Student: How does the starting minibinder sit on its target, a thioredoxin family protein from Bacillaceae?

Target: MVKEISQTDISKLQTSSKKSVVFFYTPLCGTCKLASQMLKITDEALGAESIELFECNLNLHPEMAVQWEIESVPCLLFISGGKVREKLYSFRSVDYIFEKLQVFFTVK

Starting binder: MSEYDEREEQAAAIIARAARRSGRRGRRAYRRLYRLYRRFRREGDEEVLDSFDDFLRRFLRDR

Predicted starting complex, target first:
Amino acid sequence: MVKEISQTDISKLQTSSKKSVVFFYTPLCGTCKLASQMLKITDEALGAESIELFECNLNLHPEMAVQWEIESVPCLLFISGGKVREKLYSFRSVDYIFEKLQVFFTVK
Amino acid sequence: MSEYDEREEQAAAIIARAARRSGRRGRRAYRRLYRLYRRFRREGDEEVLDSFDDFLRRFLRDR
Repeated sequence: MVKEISQTDISKLQTSSKKSVVFFYTPLCGTCKLASQMLKITDEALGAESIELFECNLNLHPEMAVQWEIESVPCLLFISGGKVREKLYSFRSVDYIFEKLQVFFTVK
Repeated sequence: MSEYDEREEQAAAIIARAARRSGRRGRRAYRRLYRLYRRFRREGDEEVLDSFDDFLRRFLRDR
């Protein structure tokens, strides 16, 4: 299940050896709503226990935009070992997002 | 409307087939996916629902 990111989660993004994915949004963003719906579909299909998938309201965490260089919302940020592996600003389709997440969490 | 039920019936069939091939945990997850489909059928953008339909056909349909 997609979880709203906590301060503890934020602190661990740079130091954790785990793969994480963060969805950046703002509450009044229409395209973010569409992206969120697509992301929820892929999360349910992948199963919650297999991935660390967070959502982050940039109105509540504006420092994250500076830290991770988030240029616009919606954005899907892929992090492994404290390093950005990919940033997606185009969500295209459920299939597209599902494949990106599946590859990211299964390829090592 | 009931005229759009064919779309929902196809989704249900695809999801049910995938659920029958899964263990108890998998079946629970597929029930949640079906509830999400029904919610987006009522409330979601047509573009998202079209994408959902395509995903179900490609990913969950078994040969």

Tutor: The structures are modelled, and every effect on binding is an estimate untested by experiment. The binder's second and third helices form the interface. Its Phe55 lies against target Ile41, Ala45, Val94, Asp95 and Phe98, while its Leu33, Phe40 and Phe52 also meet target Ile41. Binder Val48 covers target Leu34, Gln37 and Met38. Salt bridges join binder Arg32 to target Glu44 and binder Arg58 to target Asp95. Replacements are always made in the best binder so far, the template.

Student: What happens with arginine in place of Gln10, leucine in place of both Arg39 and Val48, and serine in place of Arg58?

Tutor: That is a far poorer predicted binder. It removes possible repulsion between binder Arg39 and target Lys40, but also the salt bridge to target Asp95. With no reliable placement for the design, no single replacement can be blamed.

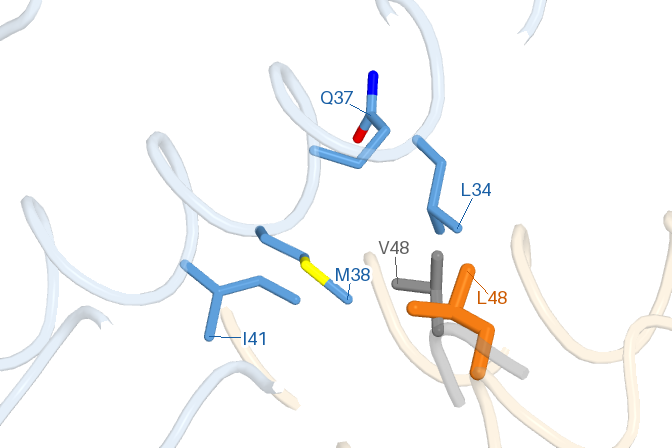
Leucine (orange) in place of Val48 (gray), with target Leu34, Gln37, Met38 and Ile41 (blue). Here and below, any dashes link polar atoms that lie close in one sampled model; the text goes by what most predictions agree on, which may be fewer bonds.

Student: And methionine in place of Asp45, with tyrosine in place of Phe55?

Tutor: Again a far poorer predicted binder, with no dependable pose. Binder Asp45 rested on target Leu34, and Phe55 on a largely nonpolar patch. Tyrosine's hydroxyl may be costly to bury there, though the methionine could also matter.

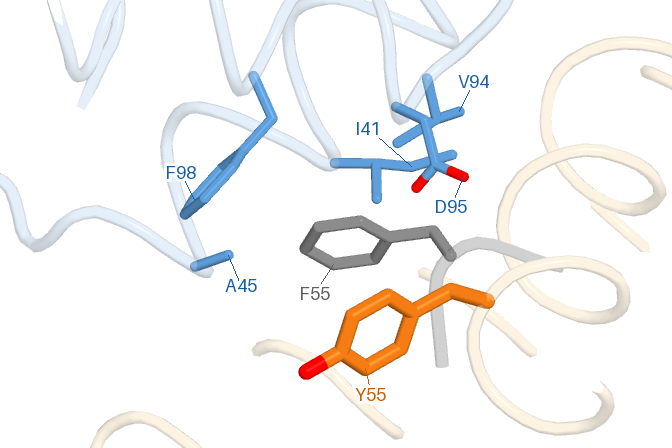
Tyrosine in place of Phe55, overlaid on the template's pose near target Ile41, Val94 and Phe98.

Student: What about proline in place of Met1 and asparagine in place of Asp45?

Tutor: This is a comparable predicted binder, so the template stays. Binder position 1 makes no lasting contact either way. Asn45 trades contact with target Leu34 for a hydrogen bond to target Gln37, which binder Glu43 now also bonds, without evident net gain.

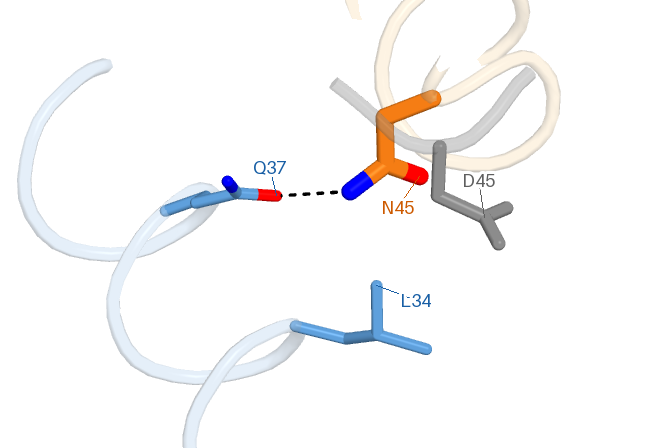
Asparagine in place of Asp45, beside target Leu34 and Gln37.

Student: Methionine in place of Phe52?

Tutor: That alone makes a poorer predicted binder, whose position is uncertain. The ring lay against target Ile41, and a flexible methionine probably supports that spot less well than a rigid aromatic group.

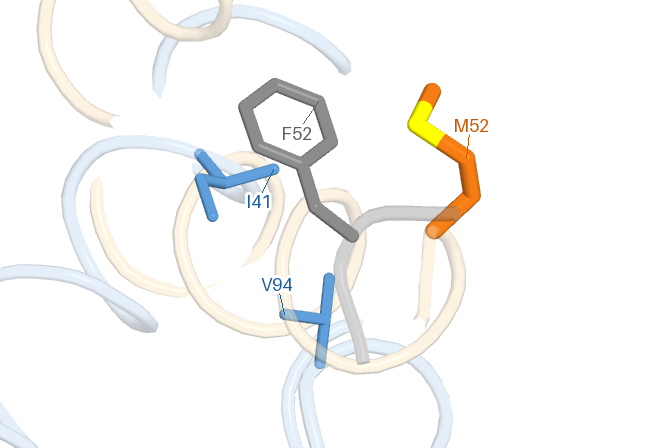
Methionine in place of Phe52, overlaid on the template's pose near target Ile41 and Val94.

Student: Tyrosine in place of Phe40, with leucine in place of Val48?

Tutor: The pair gives a better predicted binder, which becomes the template. Binder Tyr40 keeps the ring's contacts with target Gln37 and Ile41. The longer Leu48 retains valine's partners and also reaches target Ile41, although binder Ser51 stops nestling against target Val94. Fuller nonpolar packing may explain the gain, but neither replacement is isolated.

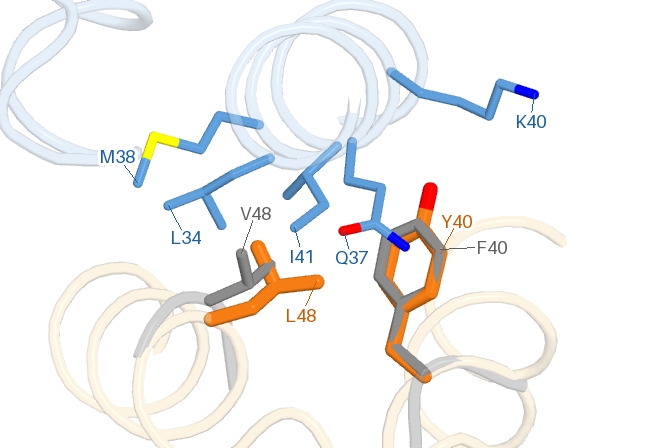
Leucine in place of Val48 and tyrosine in place of Phe40, with target Leu34, Gln37, Met38 and Ile41.

Student: How about valine in place of Phe55 and tyrosine in place of Arg58?

Tutor: The result is a much poorer predicted binder that cannot be placed reliably. Valine lacks the ring's reach, and tyrosine cannot keep the salt bridges that the template's Arg58 makes with target Asp95 and Glu99. Either loss could be responsible.

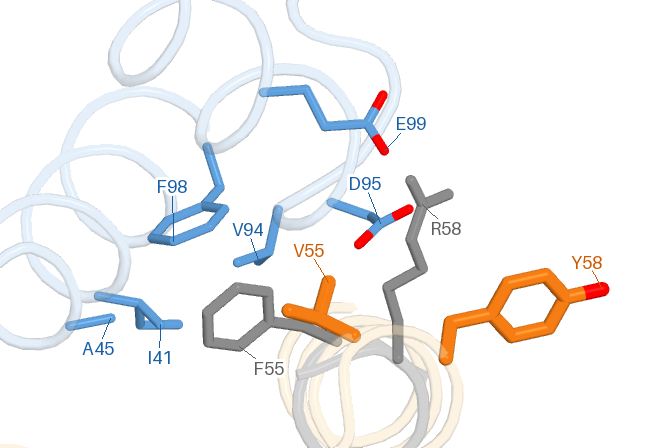
Valine in place of Phe55 and tyrosine in place of Arg58, overlaid on the template's pose near target Asp95, Phe98 and Glu99.

Student: Isoleucine in place of Leu36, and serine in place of Phe55?

Tutor: This too is a far poorer predicted binder, without a settled pose. Small, polar serine would leave the patch under Phe55 uncovered. Isoleucine, branching nearer the backbone, might also disturb the fit Leu36 had against target Lys40 and Ile41.

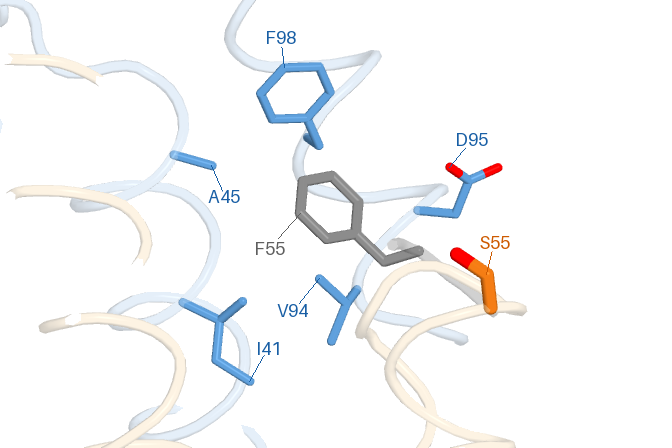
Serine in place of Phe55, overlaid on the template's pose near target Ile41, Ala45, Val94 and Phe98.

Student: Suppose we have asparagine in place of Arg25, serine in place of Ala29, isoleucine in place of Leu33 and histidine in place of Tyr40.

Tutor: You get a far poorer predicted binder, with no trustworthy placement. Binder Arg25 had no stable contact and Ala29 only grazed the target, but Leu33 lay on target Glu44 and Ala45, and Tyr40 on target Gln37 and Ile41. Disturbing that packing is a plausible cause.

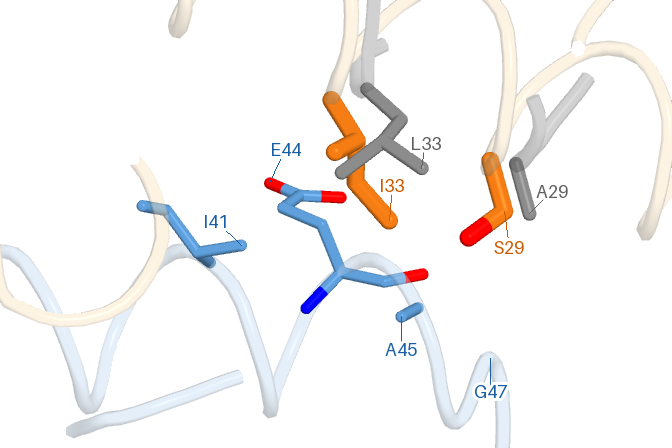
Isoleucine in place of Leu33 and serine in place of Ala29, overlaid on the template's pose near target Glu44, Ala45 and Gly47.

Student: Asparagine in place of Asp45, now with isoleucine in place of Leu56?

Tutor: As a predicted binder it is about equal, and the template stands. Either side chain at binder position 45 just brushes target Leu34 and Gln37, while position 56 has no regular target partner.

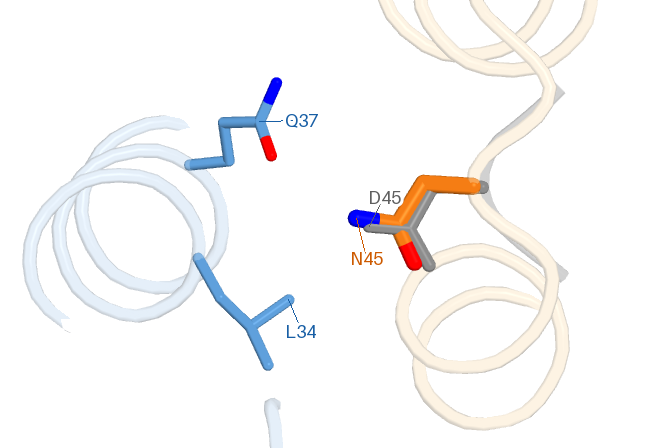
Asparagine in place of Asp45, near target Leu34 and Gln37.

Student: Phenylalanine in place of Tyr40, and aspartate in place of Glu43?

Tutor: Together they make a poorer predicted binder. The ring keeps its partners, but the shorter Asp43 loses the hydrogen bond to target Gln37, and binder Leu36 slips off target Ile41. Reach at position 43 may matter, though so may the missing hydroxyl.

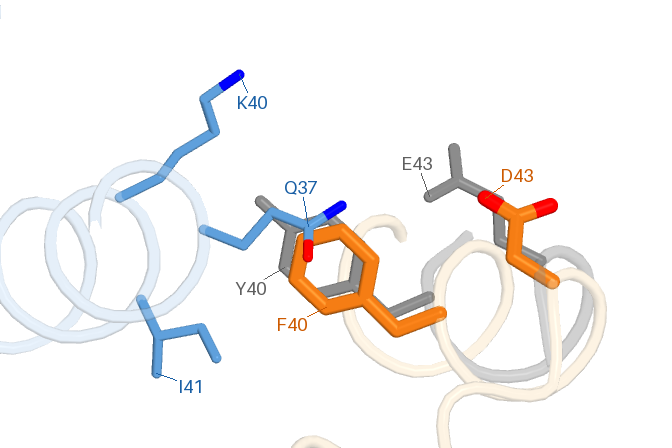
Phenylalanine in place of Tyr40 and aspartate in place of Glu43, with target Gln37, Lys40 and Ile41.

Student: What does alanine in place of Arg24 do?

Tutor: It leaves a similar predicted binder and is not kept. Neither side chain engages the target consistently.

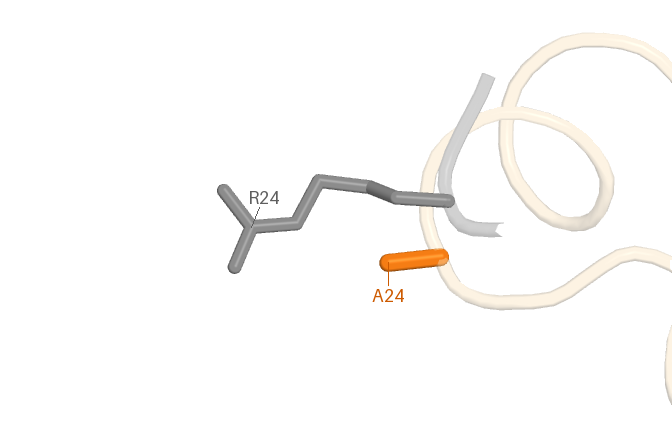
Alanine in place of Arg24, with no target residue close enough to draw.

Student: Phenylalanine in place of both Leu36 and Leu48?

Tutor: That design is a much poorer predicted binder, and its pose is unresolved. Both leucines already fitted against the target helix carrying Ile41, so one or both rings may be too bulky.

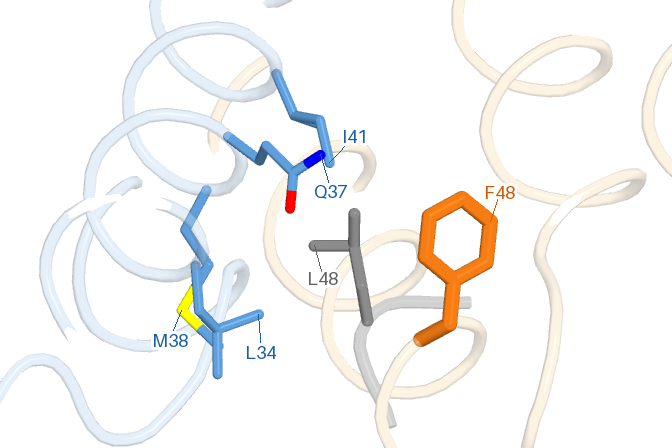
Phenylalanine in place of Leu48, overlaid on the template's pose near target Leu34, Gln37, Met38 and Ile41.

Student: Methionine in place of Leu49, with leucine in place of Asp54?

Tutor: A better predicted binder results, and it is the new template. Neither old residue had a steady target contact; Met49 still has none, and Leu54 only skims target Asp95. Removing a negative charge near that aspartate might help, but the contacts explain little.

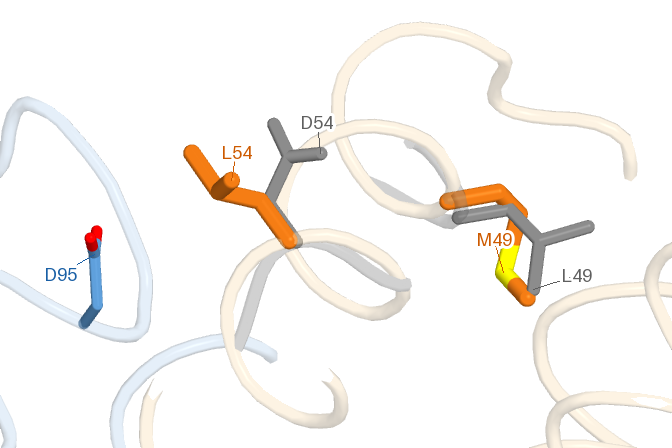
Leucine in place of Asp54 and methionine in place of Leu49, with target Asp95.

Student: And arginine in place of Leu54?

Tutor: It is an equivalent predicted binder, so leucine stays. Arg54 turns a glancing contact with target Asp95 into packing and a salt bridge. Binder Leu48 gains contact with target Met38, and binder Arg58 pairs with target Glu99. However, the template's bridge from Arg25 to target Glu49 disappears, perhaps offsetting those gains.

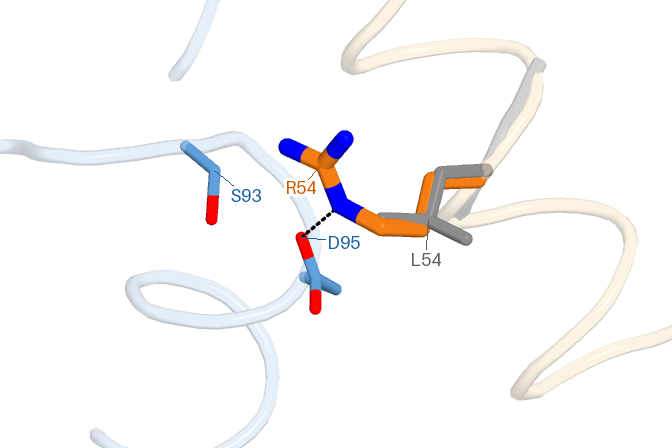
Arginine in place of Leu54, near target Ser93 and Asp95.

Student: Alanine in place of Leu60?

Tutor: This makes a better predicted binder and is carried forward. Neither side chain holds onto the target, yet binder Leu33 gains contact with target Glu44 and Ala45. The effect seems indirect, perhaps from the binder's helices settling differently.

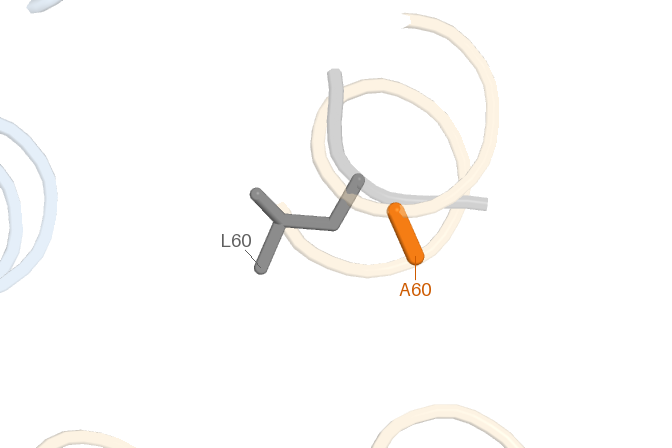
Alanine in place of Leu60, with no target residue near enough to show.

Student: What of arginine in place of Glu6 or changes elsewhere? Take first alanine in place of Arg42 with serine in place of Asp53.

Tutor: That pair yields a poorer predicted binder, so the template is unchanged. Neither position has a persistent target contact before or after, leaving the decline unexplained.

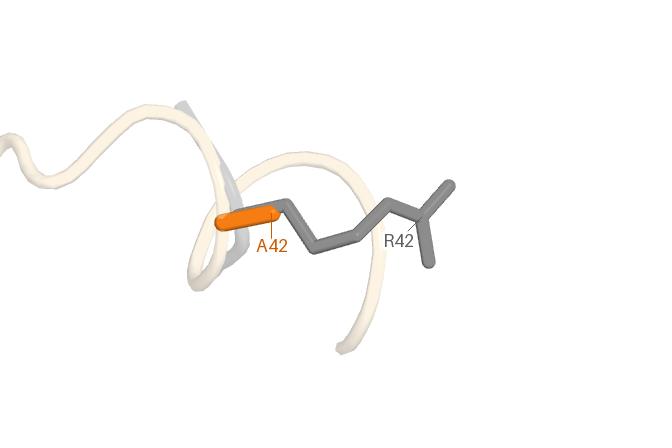
Alanine in place of Arg42, with no target residue within drawing range.

Student: And arginine in place of Glu6, together with isoleucine in place of Ala29, phenylalanine in place of Tyr30 and leucine in place of Tyr34?

Tutor: The design is a better predicted binder and becomes the template. Where Ala29 grazed target Glu44, the larger Ile29 rests on target Ala45. The other replacements make no steady target contact but could influence the fold, so isoleucine cannot take sole credit.

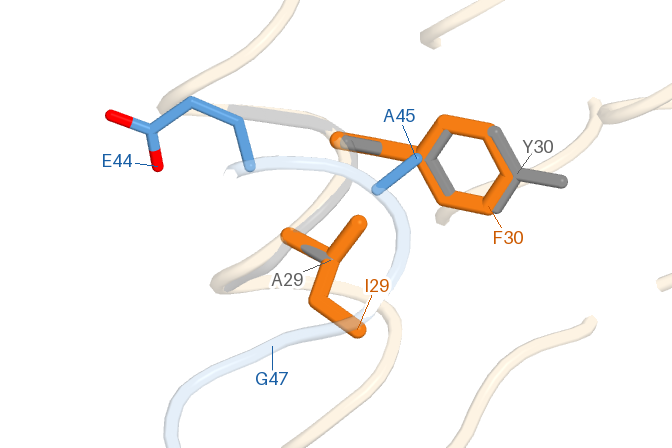
Isoleucine in place of Ala29 and phenylalanine in place of Tyr30, with target Glu44, Ala45 and Gly47.

Student: Which design is best overall?

Tutor: That one, a far better predicted binder than the start. It carries Arg6, Ile29, Phe30, Leu34, Tyr40, Leu48, Met49, Leu54 and Ala60.

Final binder: MSEYDRREEQAAAIIARAARRSGRRGRRIFRRLLRLYRRYRREGDEELMDSFDLFLRRFARDR

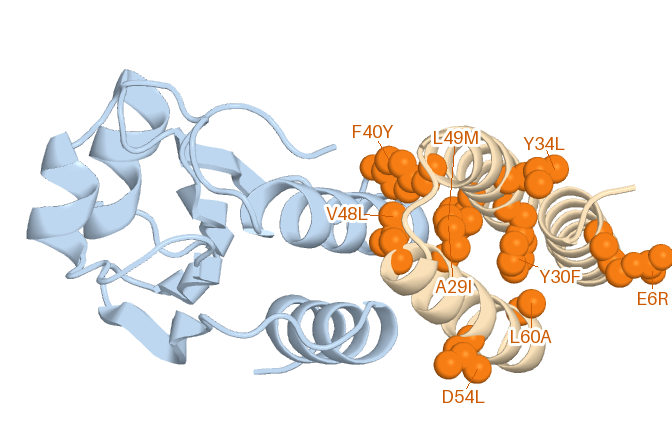
The final complex, with the target pale blue, the binder pale orange and side chains that differ from the start as orange spheres.

Student: So what does this target want from a binder?

Tutor: The predictions favor well-fitted nonpolar cover over target Leu34, Met38, Ile41, Ala45, Val94 and Phe98. On the binder, that means phenylalanines at 52, 55 and 59, tyrosine at 40, leucines at 33, 36 and 48, and isoleucine at 29. Polar contacts line the rim: binder Glu43 with target Lys33 and Gln37, binder Arg25 with target Glu49, and binder Ser51 with the backbone of target Val94.

They disfavor methionine at binder position 52. Designs with several replacements also suggest, less directly, avoiding changes to Phe55, loss of Arg58, a shorter side chain at 43, or bulky rings at 36 and 48. Extra polar contacts at the rim do not necessarily make a better predicted binder, so preserve the fit of the nonpolar core first.